The starting design was a 63-residue minibinder with two helices, both laid against the target, the glycolytic enzyme triosephosphate isomerase.

Target sequence: MLPATLIGCSSKSYFTADSARAWFRIVTEGLAATPEGAEDVFLCPSFPLIRDALDALRPLGGLVGAQDVSRFPAGAYTGEVSAELLAGMGARFVMIGHPERVKHLGEGPSDFAVKAEAAAEAGLVPILIVGEPERGADPEQIIRPQIDIAFGGISSDAPVIVAYEPTWAIGAAEPAPGDHVVGVVARIREMLAERRGESRVLYGGSAGPGTFDAIAAAGRERGDAAGIPDGVFLGRAGVDPRTFLATVAEVRAAVAA

Starting binder sequence: SREERLRRELRRELREVDEKWKEKFREMERRSGGVSDEEYQKLYRQQWEEAIKVAAEFREKRR

In silico complex, binder last:
Amino acid sequence: MLPATLIGCSSKSYFTADSARAWFRIVTEGLAATPEGAEDVFLCPSFPLIRDALDALRPLGGLVGAQDVSRFPAGAYTGEVSAELLAGMGARFVMIGHPERVKHLGEGPSDFAVKAEAAAEAGLVPILIVGEPERGADPEQIIRPQIDIAFGGISSDAPVIVAYEPTWAIGAAEPAPGDHVVGVVARIREMLAERRGESRVLYGGSAGPGTFDAIAAAGRERGDAAGIPDGVFLGRAGVDPRTFLATVAEVRAAVAA
Amino acid sequence: SREERLRRELRRELREVDEKWKEKFREMERRSGGVSDEEYQKLYRQQWEEAIKVAAEFREKRR
């Protein structure tokens, strides 16, 4: 069963050992002071930190994912981290298809499909990163194929997460407009409605404090609840533990209203 | 099952697209002593355009 609301962070490769320890301490202390604990929270840290994240977050109800997974089954693949190992450790999620892996590591469409299948076969929930490359592109022409390619090899009953991150907004000074995000999220939700299993849609653009409130306000103004994401997926901004806690409080307050 | 066979066929064809484009990247690197960011982005877009056509064909077969 997926939480109805998800507030997450991918630390990418920003943590040092010291900053990770500080993040865990500050975030768990802040969440423990709330009645919800971490029940709607997840972190996708670098591989060496997955055990530490599980130890910190799981007692509060929090979840952990990996930023990547081997395209191969467990076996003679030195350096790879298998989906079976991640699942056996207690990880819940695996990120698939992040643009930085495409750009820096040469991942292609077959990697998306194979890694999503490996994740689902091990009982992990894939988090597919989708987004149109430029303003004005039709989501049906761009995002639907991204979903079809990545999820085409897994059961329609398997739970999935899609994180919407318009490529033109990655690293941009200004976030994507709330009306735009609402329109695209509603379309993604329709695409996923063809599946029998649970799905969640997160916003992962230049997300930070104020982002979810702006999107939710736009969704209410349009009368389009389906266009309000199920939460947010922070990158660099969430590596600051106080920014992450502020975002958790924001999303919880918006969902409760 | 038919769905399982179509799924394996899709996966195989996507891998063939990716292997074709990896060789194109290697060939370009050999010629010019490197691939500019613009050249890389162009090749990557072409790779994705081909992958999308493959996926569209399989989507049609599943109907």

On the binder's first helix, Arg7 and Arg11 formed salt bridges with target Glu117, Leu14 rested on target Ser110 and Ile149, and Asp18 hydrogen-bonded to Ser110. On the second, Tyr40 and Tyr44 met target Val102, Trp48 lay against target Pro109, Phe112, Gln146 and Ile149, and Arg59 paired with target Asp148. All structures and outcomes here came from computational prediction, and none was measured.

## Candidate 1: F58W

F58W was predicted to be strongly beneficial. Phe58, late in the binder's second helix, had made no steady contact, whereas tryptophan reached target Asp148 and Gly152. Glycine leaves the backbone exposed, and the larger ring probably covered that surface well. Binder Glu3 also gained a salt bridge with target Arg196, although binder Asp18 and Tyr40 lost hydrogen bonds. This became the running best.

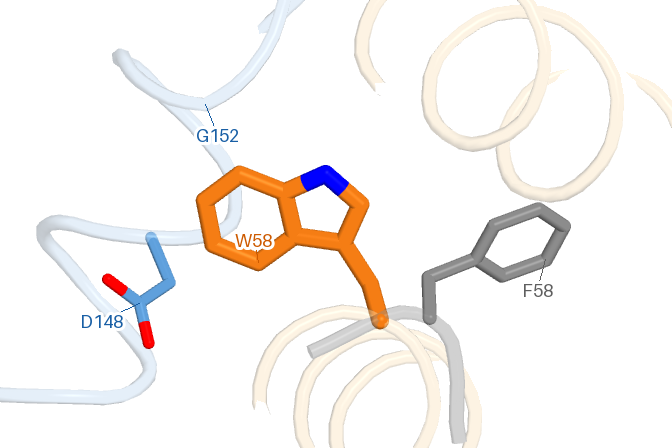
F58W beside target Asp148 and Gly152, with the old side chain gray, the new one orange and target residues blue. In every panel, a dashed line is a polar contact in that particular model; the text goes by what most predictions agree on, which may be fewer bonds.

## Candidate 2: E3K

With E3K, the modelled interface deteriorated sharply. Near the start of the first helix, lysine found no steady partner where glutamate had paired with target Arg196, suggesting that the negative charge mattered. The binder shifted, and its Arg7 and Leu10 lost contacts around target Gly152 to Ser155. The mutation was dropped.

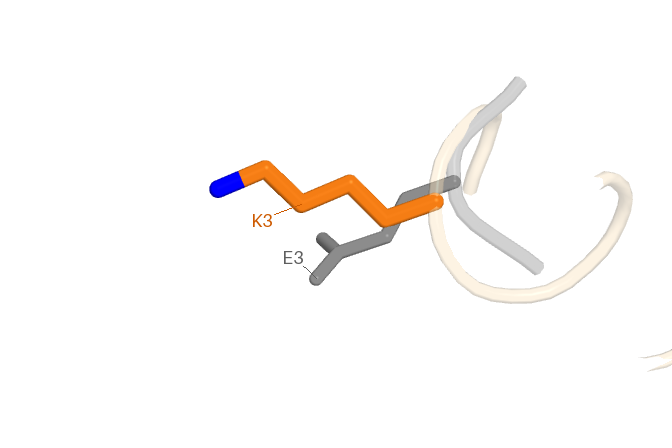
E3K, with the old binder laid onto the new pose and no target residue near enough to draw.

## Candidate 3: R15H

R15H was predicted to diminish binding. Both side chains merely grazed target Ser110 from the first helix, and binder Lys22 was no longer close to the like charge of target Arg71. These contacts did not explain the decline, and Arg15 stayed.

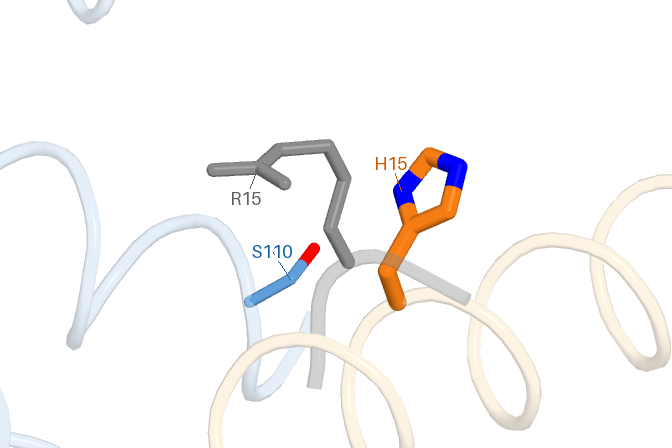
R15H near target Ser110.

## Candidate 4: R11F/I52A

R11F/I52A was predicted to be highly deleterious. Binder Arg11 had combined a salt bridge to target Glu117 with a hydrogen bond to the Gly153 backbone. Phenylalanine touched both residues and Ala113, but could supply neither bond. On the second helix, the smaller Ala52 still reached target Pro145. Losing the polar bonds was a plausible cause, though the mutations were not separated. Neither was kept.

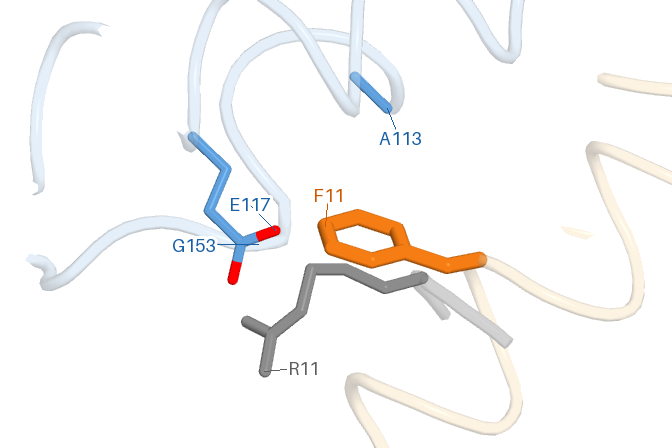
R11F with target Ala113, Glu117 and Gly153.

## Candidate 5: E3K/R7D/L10I

The modelled interface deteriorated greatly with E3K/R7D/L10I. Binder Glu3 had paired with target Arg196, Arg7 had lain along the Gly153 to Ser155 loop, and Leu10 had touched Gly152. No replacement held a steady contact, and the binder shifted. Since E3K alone had already caused a large decline, the other mutations could not be judged individually. All were discarded.

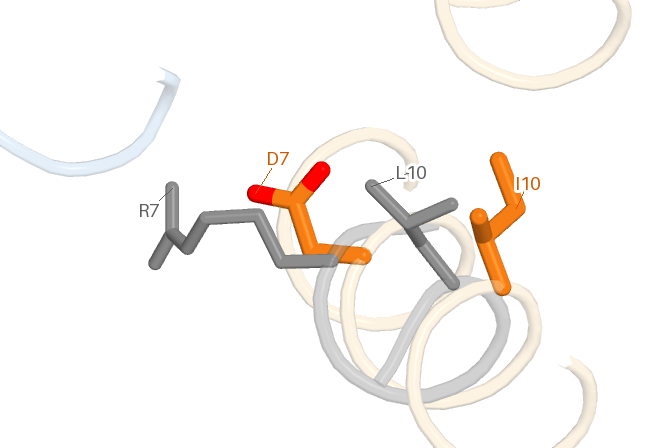
R7D and L10I, with the old binder laid onto the new pose and no target residue close enough to show.

## Candidate 6: D18S

D18S was predicted to boost binding. Midway along the first helix, Asp18 had touched target Ser110 and formed a salt bridge with Arg71, but it also sat near the negative Asp111. Serine only brushed Ser110, while binder Tyr44 gained a hydrogen bond to the target's Glu107 backbone. Relief of charge repulsion may have outweighed the lost salt bridge. This became the running best.

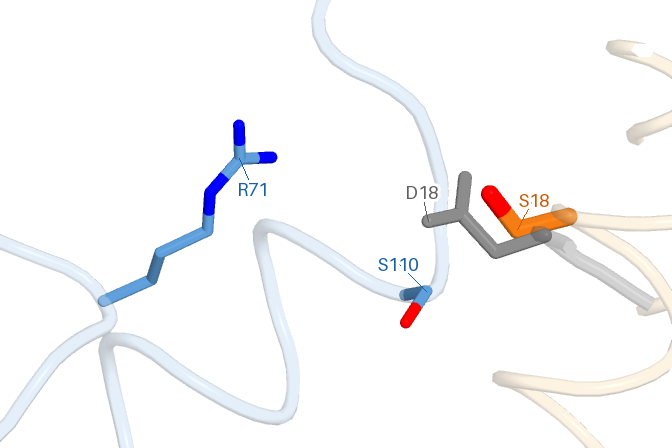
D18S with target Arg71 and Ser110.

## Candidate 7: Y44H/A51E

Y44H/A51E was predicted to diminish binding substantially. On the second helix, Tyr44 had rested on target Val102 and Glu107 and bonded to the latter's backbone, whereas the shorter histidine made no steady contact. Glu51 kept alanine's contact with target Pro109 and added a hydrogen bond to Ser110, but brought a charge into largely nonpolar surroundings. Binder Trp48 also left target Phe112. Either mutation could have been responsible, and both were dropped.

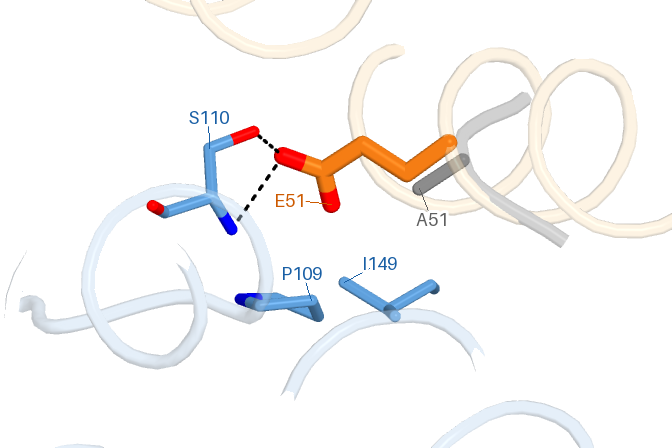
A51E with target Pro109, Ser110 and Ile149.

## Candidate 8: R7H/L14M/R15P

R7H/L14M/R15P was predicted to be severely deleterious. The binder could not be placed with confidence, so its new contacts were unknown. Previously, its Arg7 had followed the target's Gly153 loop, Leu14 had touched Ile149, and Arg15 had grazed Ser110. Proline lacks the backbone NH that a helix needs, making Pro15 a reasonable but unproven suspect. The running best was unchanged.

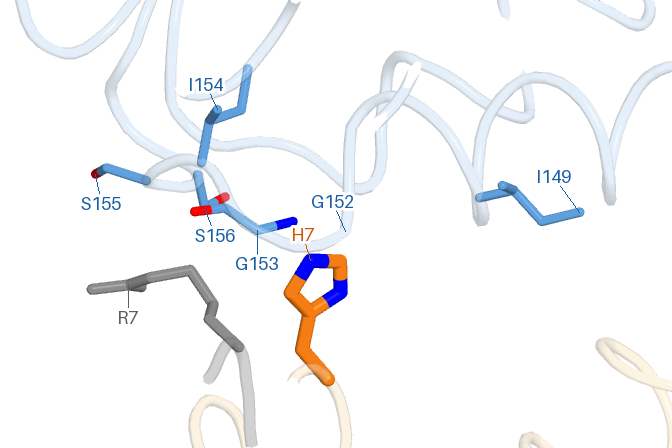
R7H with target Ile149 and the stretch from Gly152 to Ser156.

## Candidate 9: R11Q/R59Y

With R11Q/R59Y, predicted binding fell steeply. No reliable pose emerged. Binder Arg11 had paired with target Glu117, and Arg59 with target Asp148 and Glu194, despite lying against the positive Arg144. Neutral replacements could not form these salt bridges, which probably cost an anchor on each helix. Both arginines stayed.

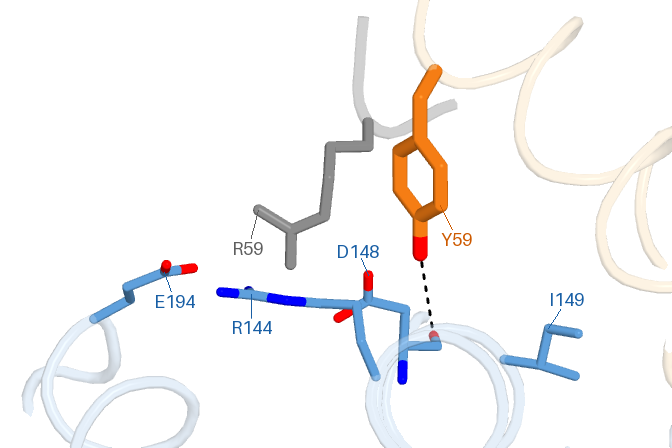
R59Y with target Arg144, Asp148, Ile149 and Glu194.

## Candidate 10: R7S/R15Y/Q47R

The modelled interface deteriorated markedly under R7S/R15Y/Q47R. The binder's placement was uncertain, leaving only the former contacts as a guide: Arg7 along the target's Gly153 loop, Arg15 just reaching Ser110, and Gln47 on Pro109. Serine was probably too short to cover the loop, but the three effects could not be disentangled. None was carried forward.

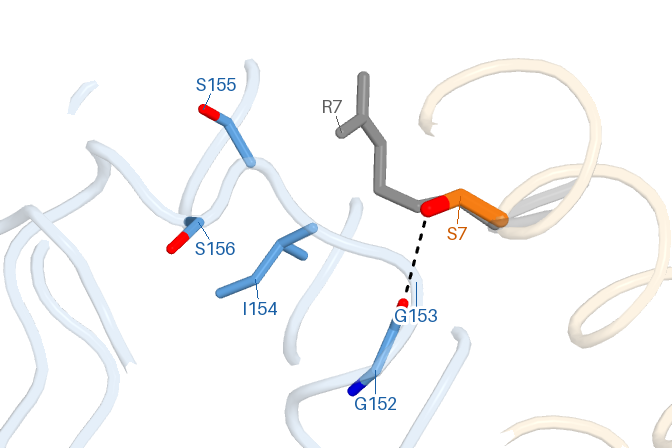
R7S beside target Gly152 through Ser156.

## Candidate 11: L14M

L14M was predicted to be deleterious. The longer, more flexible methionine kept leucine's contact with target Ile149 and also reached Ala113. Binder Arg11 and Arg15 gained salt bridges with target Glu121 and Glu117, respectively, while binder Tyr44 lost its hydrogen bond to the target backbone. The contacts offered no clear reason for the decline, and the running best kept leucine.

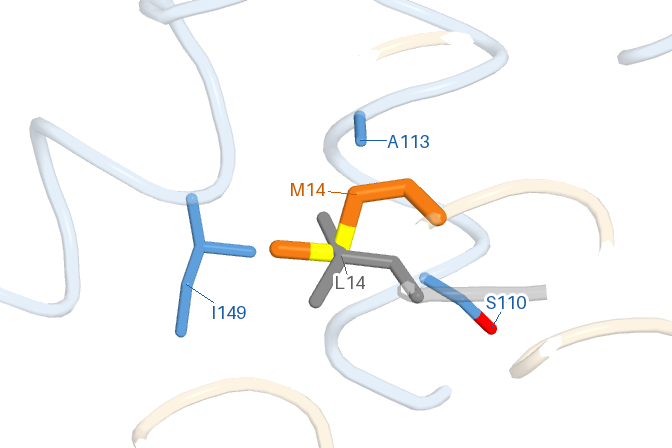
L14M with target Ser110, Ala113 and Ile149.

## Candidate 12: R11F/I52K/R59K

R11F/I52K/R59K was predicted to diminish binding greatly. No trustworthy pose was found. Phenylalanine again removed the charge that binder Arg11 had offered target Glu117, and Lys52 put a charge where isoleucine had met target Pro145. Lys59 stayed positive, but may not have matched arginine's reach to target Asp148 and Glu194. No single cause was isolated, and the set was dropped.

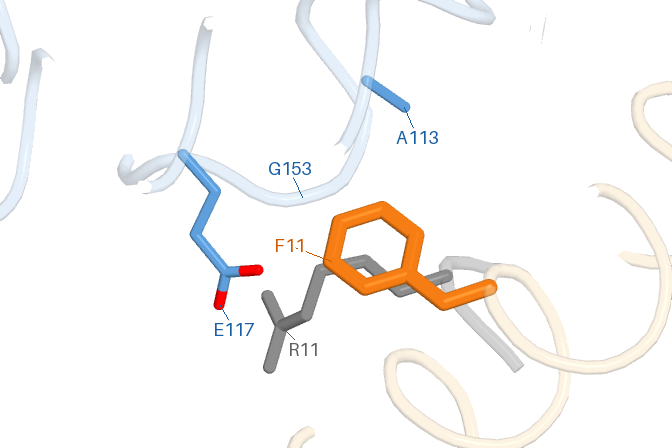
R11F near target Ala113, Glu117 and Gly153.

## Candidate 13: W58S

W58S was predicted to be strongly deleterious. Without the binder's tryptophan over target Asp148 and Gly152, the model could not settle on a pose. As this was the only mutation, it suggested that the ring was an anchor that tiny serine could not replace. Trp58 stayed.

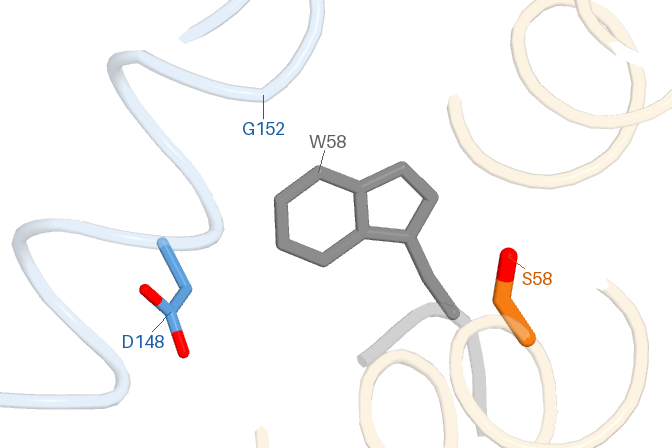
W58S with target Asp148 and Gly152.

## Candidate 14: W58N

With W58N, the modelled interface deteriorated drastically. The binding position was again uncertain. Asparagine can donate a hydrogen bond, as tryptophan can, but offers little surface to lay over target Asp148 and Gly152. Together with phenylalanine and serine, it pointed to a need for a large, broad ring. The running best stood.

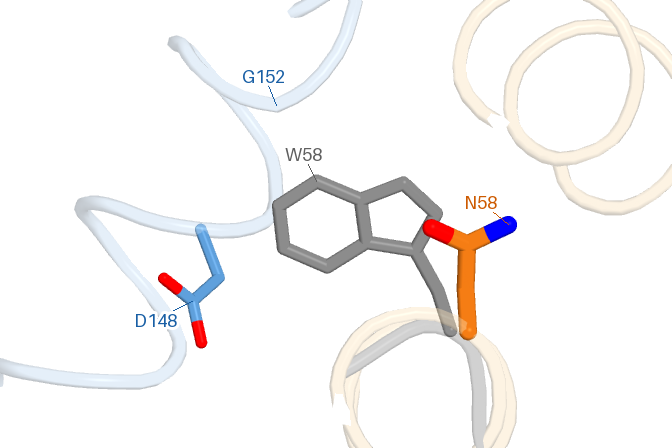
W58N, laid onto the earlier design's pose, with target Asp148 and Gly152.

## Candidate 15: K22N/Y40R

K22N/Y40R was predicted to be beneficial. Lys22, on the first helix, had sat near the like-charged target Arg71, while Tyr40, on the second, had only skimmed target Val102 and Gly106. Neither replacement made a steady contact in this model, and binder Tyr44 exchanged Val102 for Gly106. Removing the repulsion may have helped, although neither mutation was tested alone. Both entered the running best.

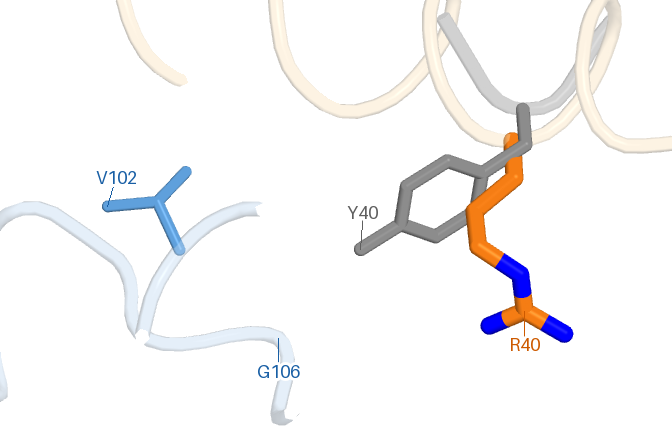
Y40R with target Val102 and Gly106.

## Candidate 16: L14M/V17I/Q47D

The modelled interface improved with L14M/V17I/Q47D. Binder Met14 added target Ala113 to its Ile149 contact, and Ile17 reached target Ser110, where valine had made no steady contact. Gln47 had simply rested on target Pro109, but Asp47 spanned Gly108 to Ser110 and hydrogen-bonded to Ser110's backbone and side chain. Aspartate suits the exposed backbone NH groups at the start of a helix, which may have offset its closeness to target Asp111.

Because L14M alone had been deleterious in an earlier model, the gain probably depended on its companions or the changed background. All three joined the running best.

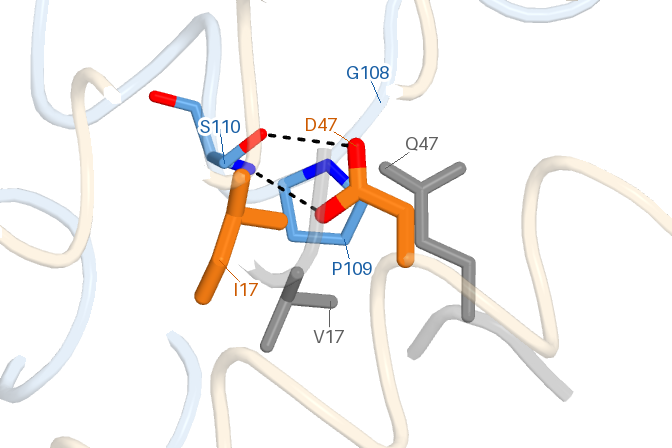
Q47D and V17I with target Gly108, Pro109 and Ser110.

## Candidate 17: R15H/D37W/R40F

R15H/D37W/R40F was predicted to diminish binding sharply. In the running best, binder Arg15 and Asp37 now formed salt bridges with target Glu117 and Lys103, respectively, and Arg40 bonded to the Lys103 backbone. His15 managed a hydrogen bond to Glu117, Trp37 scarcely reached Lys103, and Phe40 touched target Val102 and Gly106 without the backbone bond. Trading charged groups for rings probably weakened these polar contacts, and the mutations were discarded.

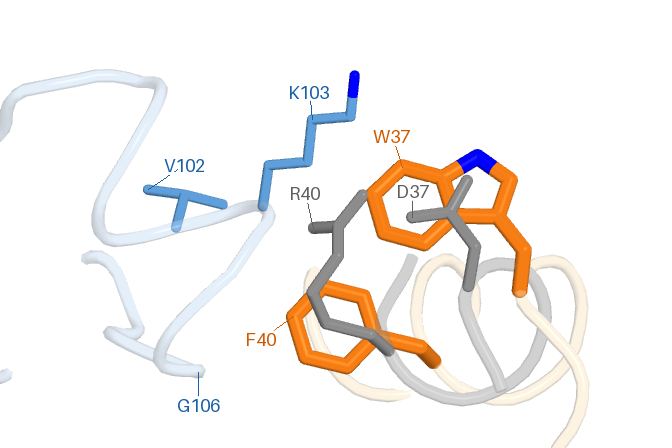
R40F and D37W with target Val102, Lys103 and Gly106.

## What the predictions favored

Candidate 16 was the best overall, combining L14M/V17I/S18 and its other inherited changes into the full set L14M/V17I/D18S/K22N/Y40R/Q47D/F58W. Its interface was confidently modelled, and it was predicted to bind far better than the starting design.

Final binder sequence: SREERLRRELRREMREISEKWNEKFREMERRSGGVSDEERQKLYRQDWEEAIKVAAEWREKRR

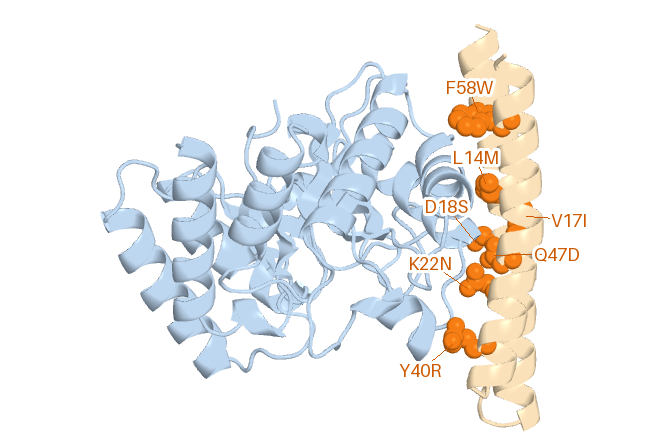
The final complex, with the target pale blue, the binder pale orange and side chains differing from the start as orange spheres.

Single mutations gave the clearest guidance. The predictions favored tryptophan at binder position 58, over target Asp148 and Gly152, and glutamate at 3, facing target Arg196. They also preferred serine to aspartate at 18, near target Asp111, and arginine to histidine at 15.

Combined mutations gave less certain support for arginines at binder positions 7, along the target's Gly153 loop, 11, against Glu117, and 59, against Asp148 and Glu194. Around the target's Val102 to Ser110 stretch, the favored design placed Asp37, Arg40, Tyr44 and Asp47, with a neutral Asn22 near target Arg71. Its Met14, Ala51, Ile52 and Trp48 covered the nonpolar surface formed by target Pro109, Ala113, Pro145 and Ile149, though Trp48 was never varied and methionine was not a gain by itself.

The predictions argued against shrinking binder Trp58, reversing the charge at 3, or replacing salt-bridging side chains with neutral ones at 11, 37 and 59. More tentatively, they disfavored charges at 51 and 52 and proline within the first helix.